The target is shikimate kinase from Caloramator, an enzyme that phosphorylates shikimate on the route to the aromatic amino acids.

Target sequence: MKNISLIGMPGCGKTTIGRILAEGLGYYFVDLDEYIENKCGMRIDYIFENLGEKFFRKLESESLKEIIAGSKKVIATGGGVITVEENIKILRENSLVFYIKRDLKDILKDIDIEKRPLLKDNHNAIYELYNKRHKIYQKCAHFLVINDKSAYETAKHIMMIVRREV

The site is largely helical. The target's Cys40, Met42, Tyr46, Leu51, Phe55 and Leu59 offer a mostly hydrophobic surface, accompanied by the polar Asn50, Lys54, Lys58 and Glu62. The starting design, a 92-residue minibinder, meets it mainly through helix 4.

Starting sequence: GLEKELKKLAKEVAKELKKAEKKYGKDSLEAKVLRALYKYAKSGAKKKSRKNYKKAKKKYAEESEGDSDVMKALLAQLRIEKRYPAAFSENN

The predicted pose of the binder on its target:
């Protein structure tokens, strides 16, 4: 009865899919970024702006350790959680890890660039980010799933895999 | 208010500064940033102390691995700034 962790690009559907998945499994849902913001009392972009990415990554790693303890949770992670090697180990050792892949054109239609510190300056930034991270997501994940229809269909696919693995 | 919050921050930072000096040394990045934060809080966040703290904070963020207790103190200062934005505008 491991935890389930969702990784992927900003805007790939981790939070929406995670809520549906957690409800369907009877698991607790935790969004890592929301957890961090609640703990700090401020938005992540404010933390980035005032304390920098290195500070945020340390805070993110500490928060991940806090929320991944125990079992029966669906954890939606931030897009950059896999940039710290220790986090990859924590995720793989304490959860089934799903890489949710979504077409970058579809992400661009939906994403609020102003809320994403690493994407603020240009729309090409998302393609550059994907090129840097895609292989790392692949290495971290136990399973790859495509979000190309609906969050509900993607959550159903994940549930099928989870029940097969139990 | 702001004065009360800065007083509370100063008390907490003084405790953390003493711990950091013992753990990392008086010349450590941890001690230096906490000392600057202490002076910031004691002065009532006056212009010179804000500039000094901002410089020490930037250096700590760039060069340190991030001590959890130091990070907690830096977050506490940020919460005060967020709560009292008019007091910390560039025009004050």
């Amino acid at each position: 009865m491991k935890n389930i962790s969702l990784i992927g690009m900003p805007g790939c559907g981790k939070t929406t899919i995670g809520r549906i998945l957690a409800e369907g499994l009877g698991y607790y849902f935790v969004d890592l970024d929301e957890y961090i913001e609640n703990k700090c009392g401020m938005r992540i972009d404010y933390i980035f702006e005032n304390l920098g990415e290195k500070f945020f990554r340390k805070l993110e790693s500490e928060s991940l350790k806090e929320i991944i303890a125990g079992s029966k949770k669906v954890i939606a992670t931030g897009g950059g959680v896999i940039t710290v090697e220790e986090n990859i180990k924590i995720l793989r050792e304490n959860s089934l890890v799903f890489y949710i892949k979504r077409d970058l054109k579809d992400i661009l239609k939906d994403i609020d660039i102003e809320k994403r510190p690493l994407l603020k300056d240009n729309h090409n930034a998302i393609y550059e980010l994907y090129n840097k991270r895609h292989k790392i997501y692949q290495k971290c994940a136990h399973f790859l799933v495509i979000n190309d229809k609906s969050a509900y269909e993607t959550a159903k696919h994940i549930m099928m895999i989870v029940r097969r693995e139990v | 208010g702001l004065e009360k919050e800065l007083k509370k921050l100063a008390k907490e930072v003084a405790k953390e500064l003493k711990k950091a000096e013992k753990k990392y040394g008086k010349d450590s990045l941890e001690a230096k940033v906490l000392r600057a934060l202490y002076k910031y809080a004691k002065s009532g966040a006056k212009k010179k102390s804000r500039k000094n703290y901002k410089k020490a904070k930037k250096k700590y963020a760039e060069e340190s691995e991030g001590d959890s207790d130091v990070m907690k103190a830096l977050l506490a200062q940020l919460r005060i700034e967020k709560r009292y934005p008019a007091a910390f505008s560039e025009n004050n």

All structures and outcomes here are computed, and none is confirmed by experiment. Each trial modifies the best design so far, called the parent sequence.

## Trial 1: L75K

In silico, the L75K variant's affinity falls far below that of the parent sequence. The binder's Leu75 rests against the target's Cys40, Met42 and Phe55, whereas the lysine variant cannot be placed reliably on the target. Burying a charge among these nonpolar side chains is probably too costly, and leucine stays.

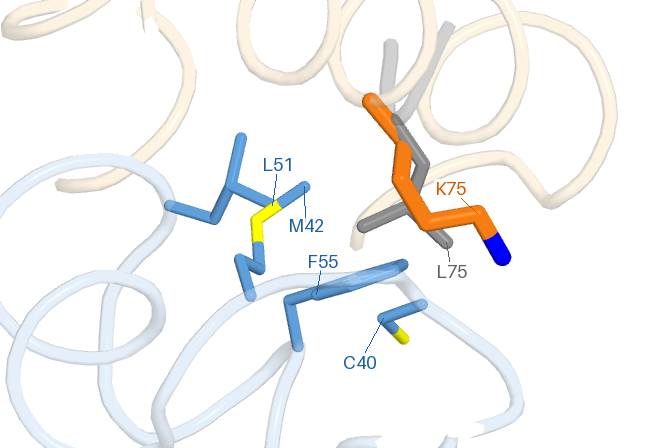
L75K is shown with the old side chain in gray, the new one in orange, and target Cys40, Met42, Leu51 and Phe55 in blue. Dashes in these pictures mark polar contacts in a single prediction; the text goes by what most predictions agree on, which may be fewer bonds.

## Trial 2: G66A+L78S

G66A+L78S is predicted to make a much worse binder and is discarded. In the parent, loop residue Gly66 only grazes target Lys58, while Leu78 lies against target Met42, Tyr46, Asn50 and Leu51. The variant has no well-defined binding mode. Loss of leucine's packing surface is the likelier cause, although the two substitutions are not separated.

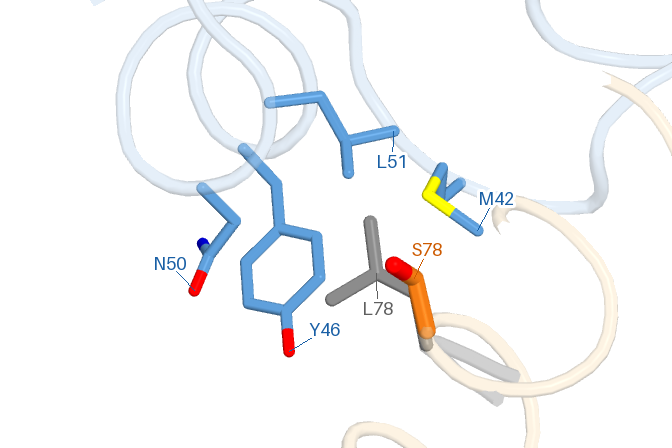
L78S is shown with target Met42, Tyr46, Asn50 and Leu51.

## Trial 3: L78S+R79I

Modelling of L78S+R79I indicates severely impaired binding, so the parent stands. Besides shortening Leu78, this pair removes the binder's Arg79, which touches target Cys40 and hydrogen-bonds to its backbone. An isoleucine side chain cannot form such a bond, and no dependable complex emerges. Both Ser78 variants fare badly, which casts suspicion on serine without isolating it.

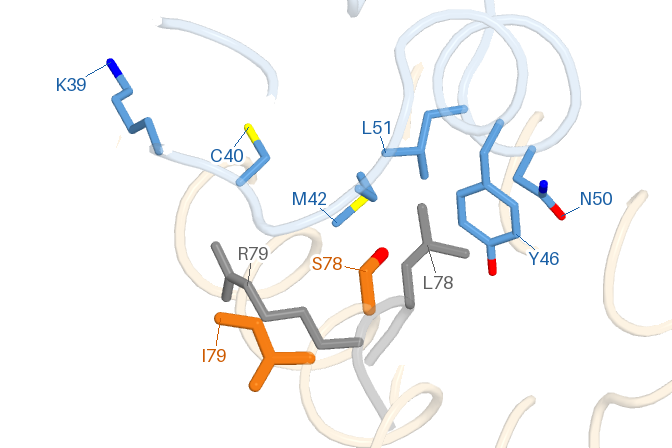
L78S+R79I is shown with target Lys39, Cys40, Met42, Tyr46, Asn50 and Leu51.

## Trial 4: N52D

Predicted binding by the N52D variant resembles that of the parent sequence. Neither asparagine nor aspartate at this helix 3 position makes lasting contact with the target, which may explain why the added charge matters little. The parent is retained.

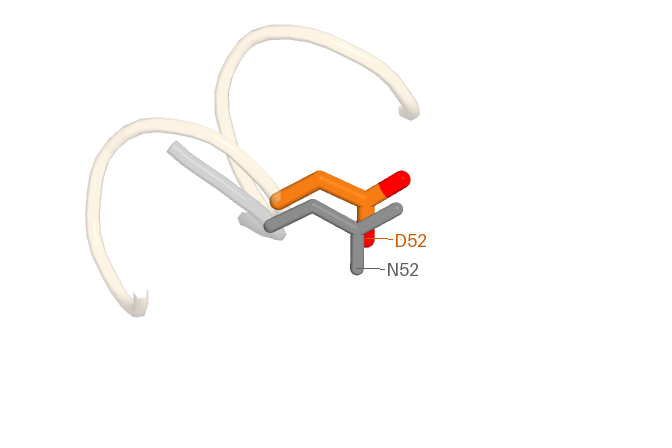
N52D is shown, with no target residue close enough to draw.

## Trial 5: E62S

In a word, the computed effect of E62S is neutral. The binder's Glu62, in helix 3, merely brushes target Lys54, and serine does the same. Despite the opposite charges, the carboxylate appears to contribute little. The substitution is not kept.

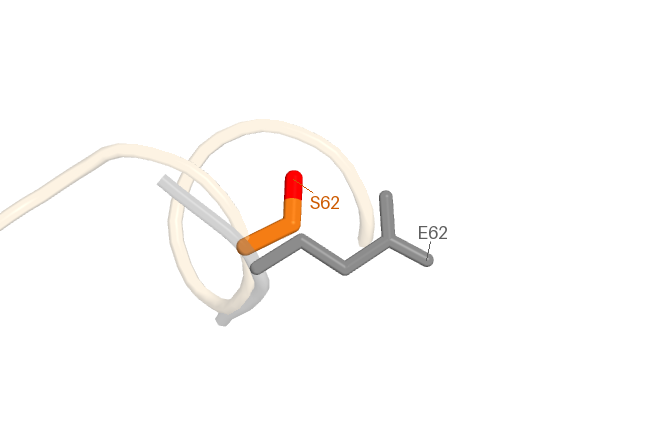
E62S is shown, with no target residue close enough to draw.

## Trial 6: A73L

Applied to the parent sequence, A73L is predicted to favor binding, and it is carried forward. Position 73 lies in the binder's helix 4, but neither side chain consistently reaches the target. The contacts therefore do not explain the gain, though better packing within the binder is one possibility.

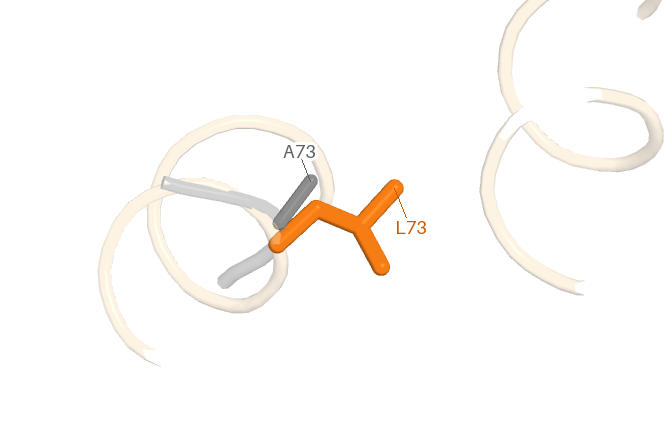
A73L is shown, with no target residue close enough to draw.

## Trial 7: A61V+G66N

The computed affinity of A61V+G66N declines sharply, and the pair is set aside. In helix 3, the binder's Ala61 lightly touches target Leu51 and Lys54, while valine reaches only Leu51. Binder Asn66 skims target Lys54 as well as Lys58.

Elsewhere, the binder's Met71 gains contact with target Glu62, and Arg79 bonds to the backbone of target Lys39. However, binder Lys57 leaves target Leu51, and binder Ser64 and Ser68 lose their hydrogen bonds to target Lys54 and Glu62, respectively. The binder seems to have shifted, and either substitution could be responsible.

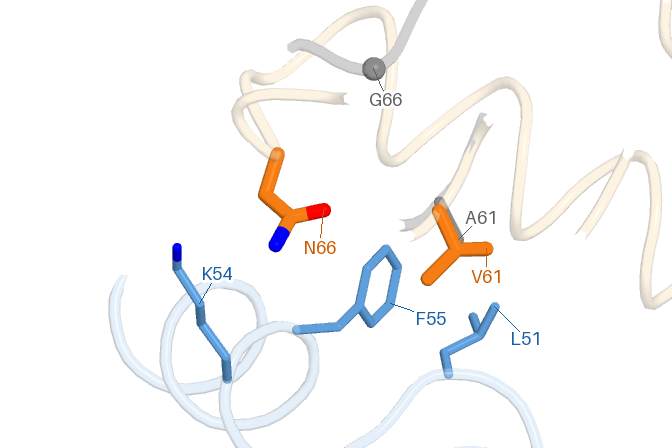
A61V+G66N is shown with target Leu51, Lys54 and Phe55, the old binder overlaid on the new pose.

## Trial 8: E65S+L78H

E65S+L78H is expected to be a far worse binder and is rejected. The parent's loop residue Glu65 has only glancing contact with target Lys54 and Lys58, whereas Leu78 is well seated. The variant's placement is uncertain. Histidine, like serine, is more polar than leucine and may suit target Met42, Tyr46 and Leu51 poorly, but neither is tested alone.

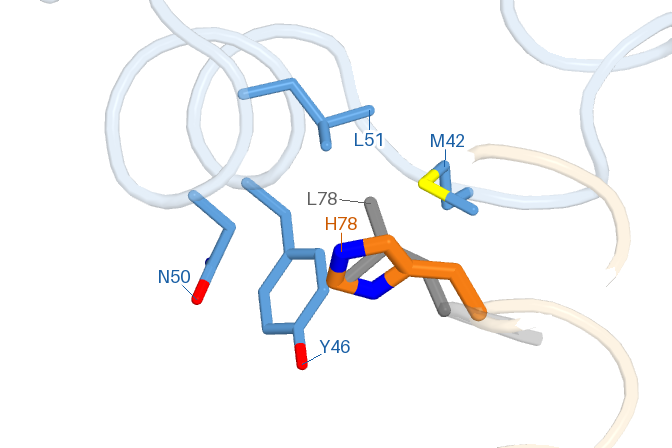
L78H is shown with target Met42, Tyr46, Asn50 and Leu51.

## Trial 9: N52D+G66N

Modelled binding by N52D+G66N far surpasses that of the parent sequence, and both substitutions are carried forward. Binder Asp52 still has no stable target contact. Where Gly66 only grazed target Lys58, Asn66 now lies against target Phe55 and Lys58 and makes a backbone hydrogen bond to the latter. Binder Ala61 also settles against target Phe55, and binder Glu62 gains a backbone hydrogen bond to target Lys54.

Because N52D alone is neutral on an earlier parent, Asn66 probably supplies the gain by engaging the loop. This in turn points to Val61 as the liability in trial 7.

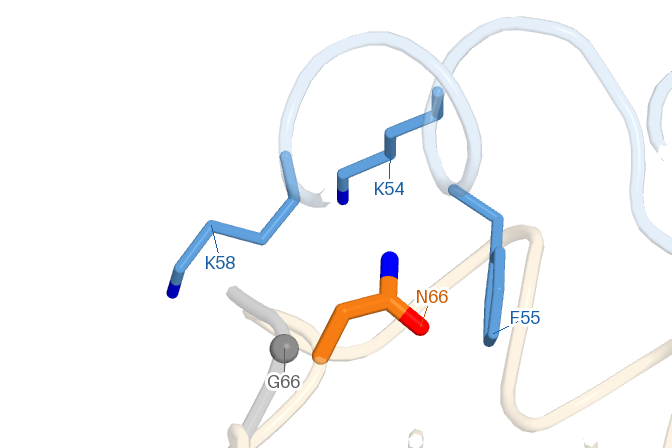
G66N is shown with target Lys54, Phe55 and Lys58.

## Trial 10: A86K

For A86K, the calculation indicates essentially unaltered binding. This binder loop position has no persistent target contact as either alanine or lysine, so the new charge presumably remains in solvent. Alanine is retained.

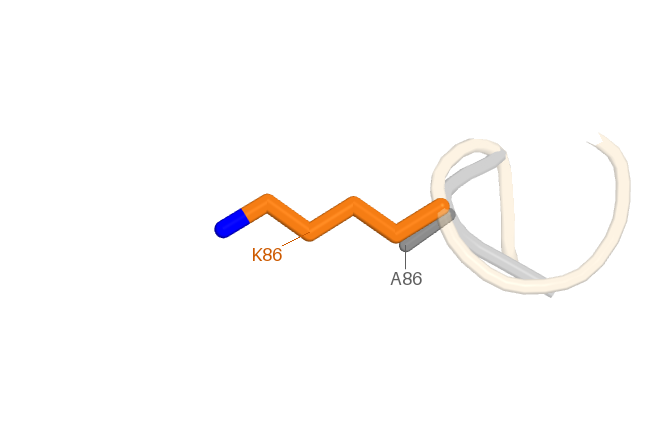
A86K is shown, with no target residue close enough to draw.

## Trial 11: M71K+L75Y

Put briefly, the prediction for M71K+L75Y is much worse, and the parent is unchanged. Binder Met71 nestles against target Phe55, Lys58 and Leu59, and Leu75 against target Cys40, Met42, Phe55 and Leu59. No reliable arrangement is found for the variant. Lysine brings a positive charge near target Lys58, while tyrosine adds bulk and a hydroxyl, so either could disrupt the packing.

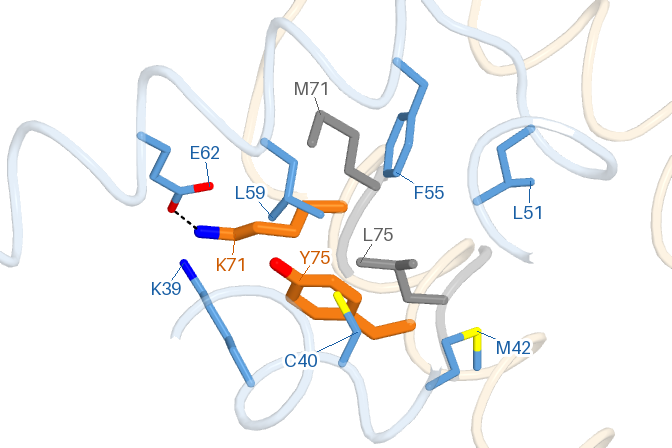
M71K+L75Y is shown with target Lys39, Cys40, Met42, Leu51, Phe55, Leu59 and Glu62.

## Trial 12: K4E

Introduced into the parent sequence, K4E is predicted to be binding-neutral and is not adopted. Neither residue at this helix 1 position engages the target steadily, which probably explains why even a charge reversal is tolerated.

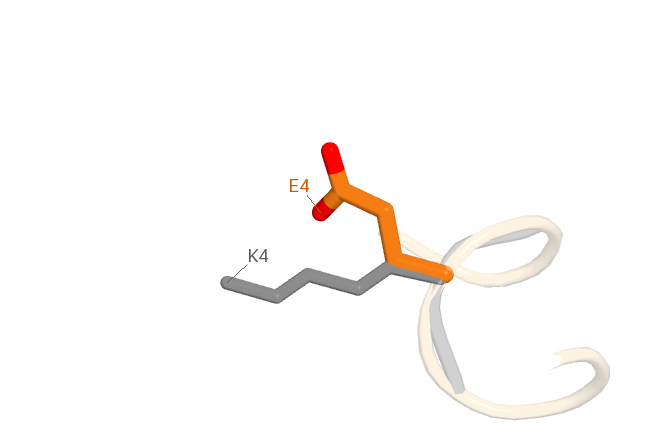
K4E is shown, with no target residue close enough to draw.

## Trial 13: L75V+K82T

In silico, the affinity of L75V+K82T drops steeply, so neither substitution is kept. The parent's Leu75 and Lys82 both lean on target Met42, with Leu75 also covering Cys40, Phe55 and Leu59. The variant lacks a convincing docked position. Valine and threonine are shorter and β-branched, so lost reach or a less stable helix 4 could account for the decline.

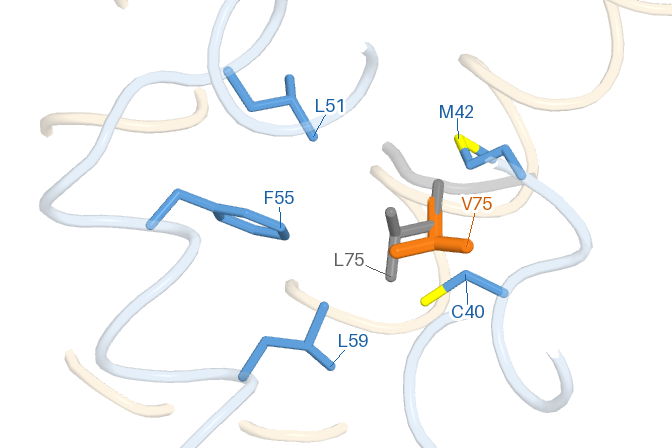
L75V is shown with target Cys40, Met42, Leu51, Phe55 and Leu59.

## Trial 14: A61L

A61L is modelled as a much poorer binder, and alanine stays. The binder's Ala61 fits against target Leu51 and Phe55, but leucine keeps only Phe55. Binder Asp67 gains a salt bridge to target Lys58, and Met71 reaches target Glu62. Meanwhile, binder Lys57 loses target Leu51, and binder Glu62 and Ser64 lose their backbone hydrogen bonds to target Lys54. The resemblance to trial 7 suggests that extra bulk here displaces helix 3 and the following loop.

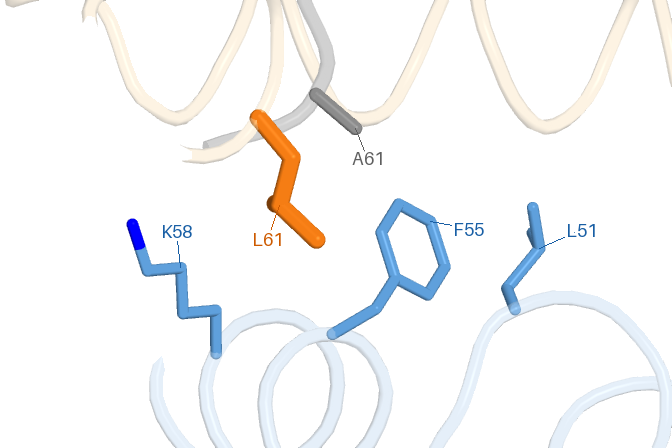
A61L is shown with target Leu51, Phe55 and Lys58, the old binder overlaid on the new pose.

## Trial 15: L74F

Applied to the parent sequence, L74F strongly disfavors predicted binding and is discarded. Leu74, in the binder's helix 4, sits against target Leu51 and Phe55, while the phenylalanine variant has no trustworthy placement. Hydrophobicity alone seems insufficient, perhaps because the larger, rigid ring does not fit.

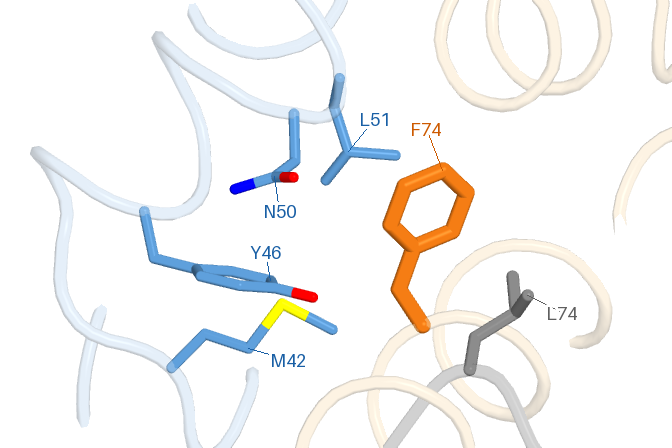
L74F is shown with target Met42, Tyr46, Asn50 and Leu51, the old binder overlaid on the new pose.

## What the target wants from a binder

The best design is N52D+G66N+A73L, which is predicted with a confident interface and is expected to bind far better than the starting design.

Final sequence: GLEKELKKLAKEVAKELKKAEKKYGKDSLEAKVLRALYKYAKSGAKKKSRKDYKKAKKKYAEESENDSDVMKLLLAQLRIEKRYPAAFSENN

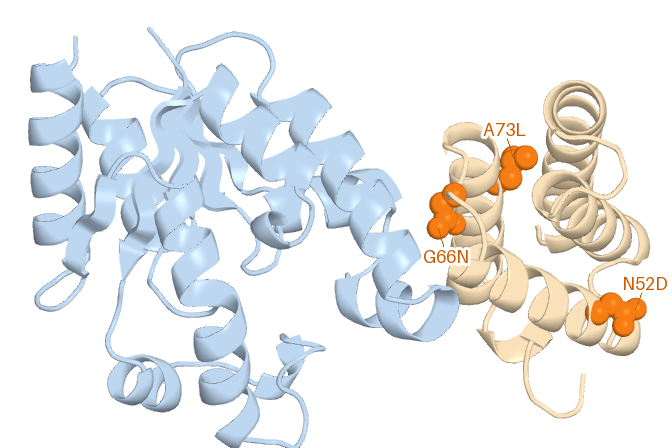
The final complex is shown with the target in pale blue, the binder in pale orange and the substituted side chains as orange spheres.

The predictions favor a binder whose helix 4 presents Met71, Leu74, Leu75 and Leu78 to the hydrophobic surface around target Met42, Leu51, Phe55 and Leu59. Flexible, nonpolar side chains of about leucine's size appear to suit these positions. Every variant with a charged, polar, shorter or aromatic replacement there fares much worse, although only L75K and L74F are tested alone.

Beside this core, the predictions favor a small alanine at binder position 61 and, in its company, asparagine at 66, with backbone hydrogen bonds from this region to target Lys54 and Lys58. Binder Ser68 and Arg79 add hydrogen bonds whose individual value is untested. Leucine is preferred at 73 for reasons the contacts do not reveal, while the substitutions at 4, 52, 62 and 86 make little difference on their own. The changes to avoid are those that enlarge position 61 or disturb the shape and nonpolar character of the helix 4 face.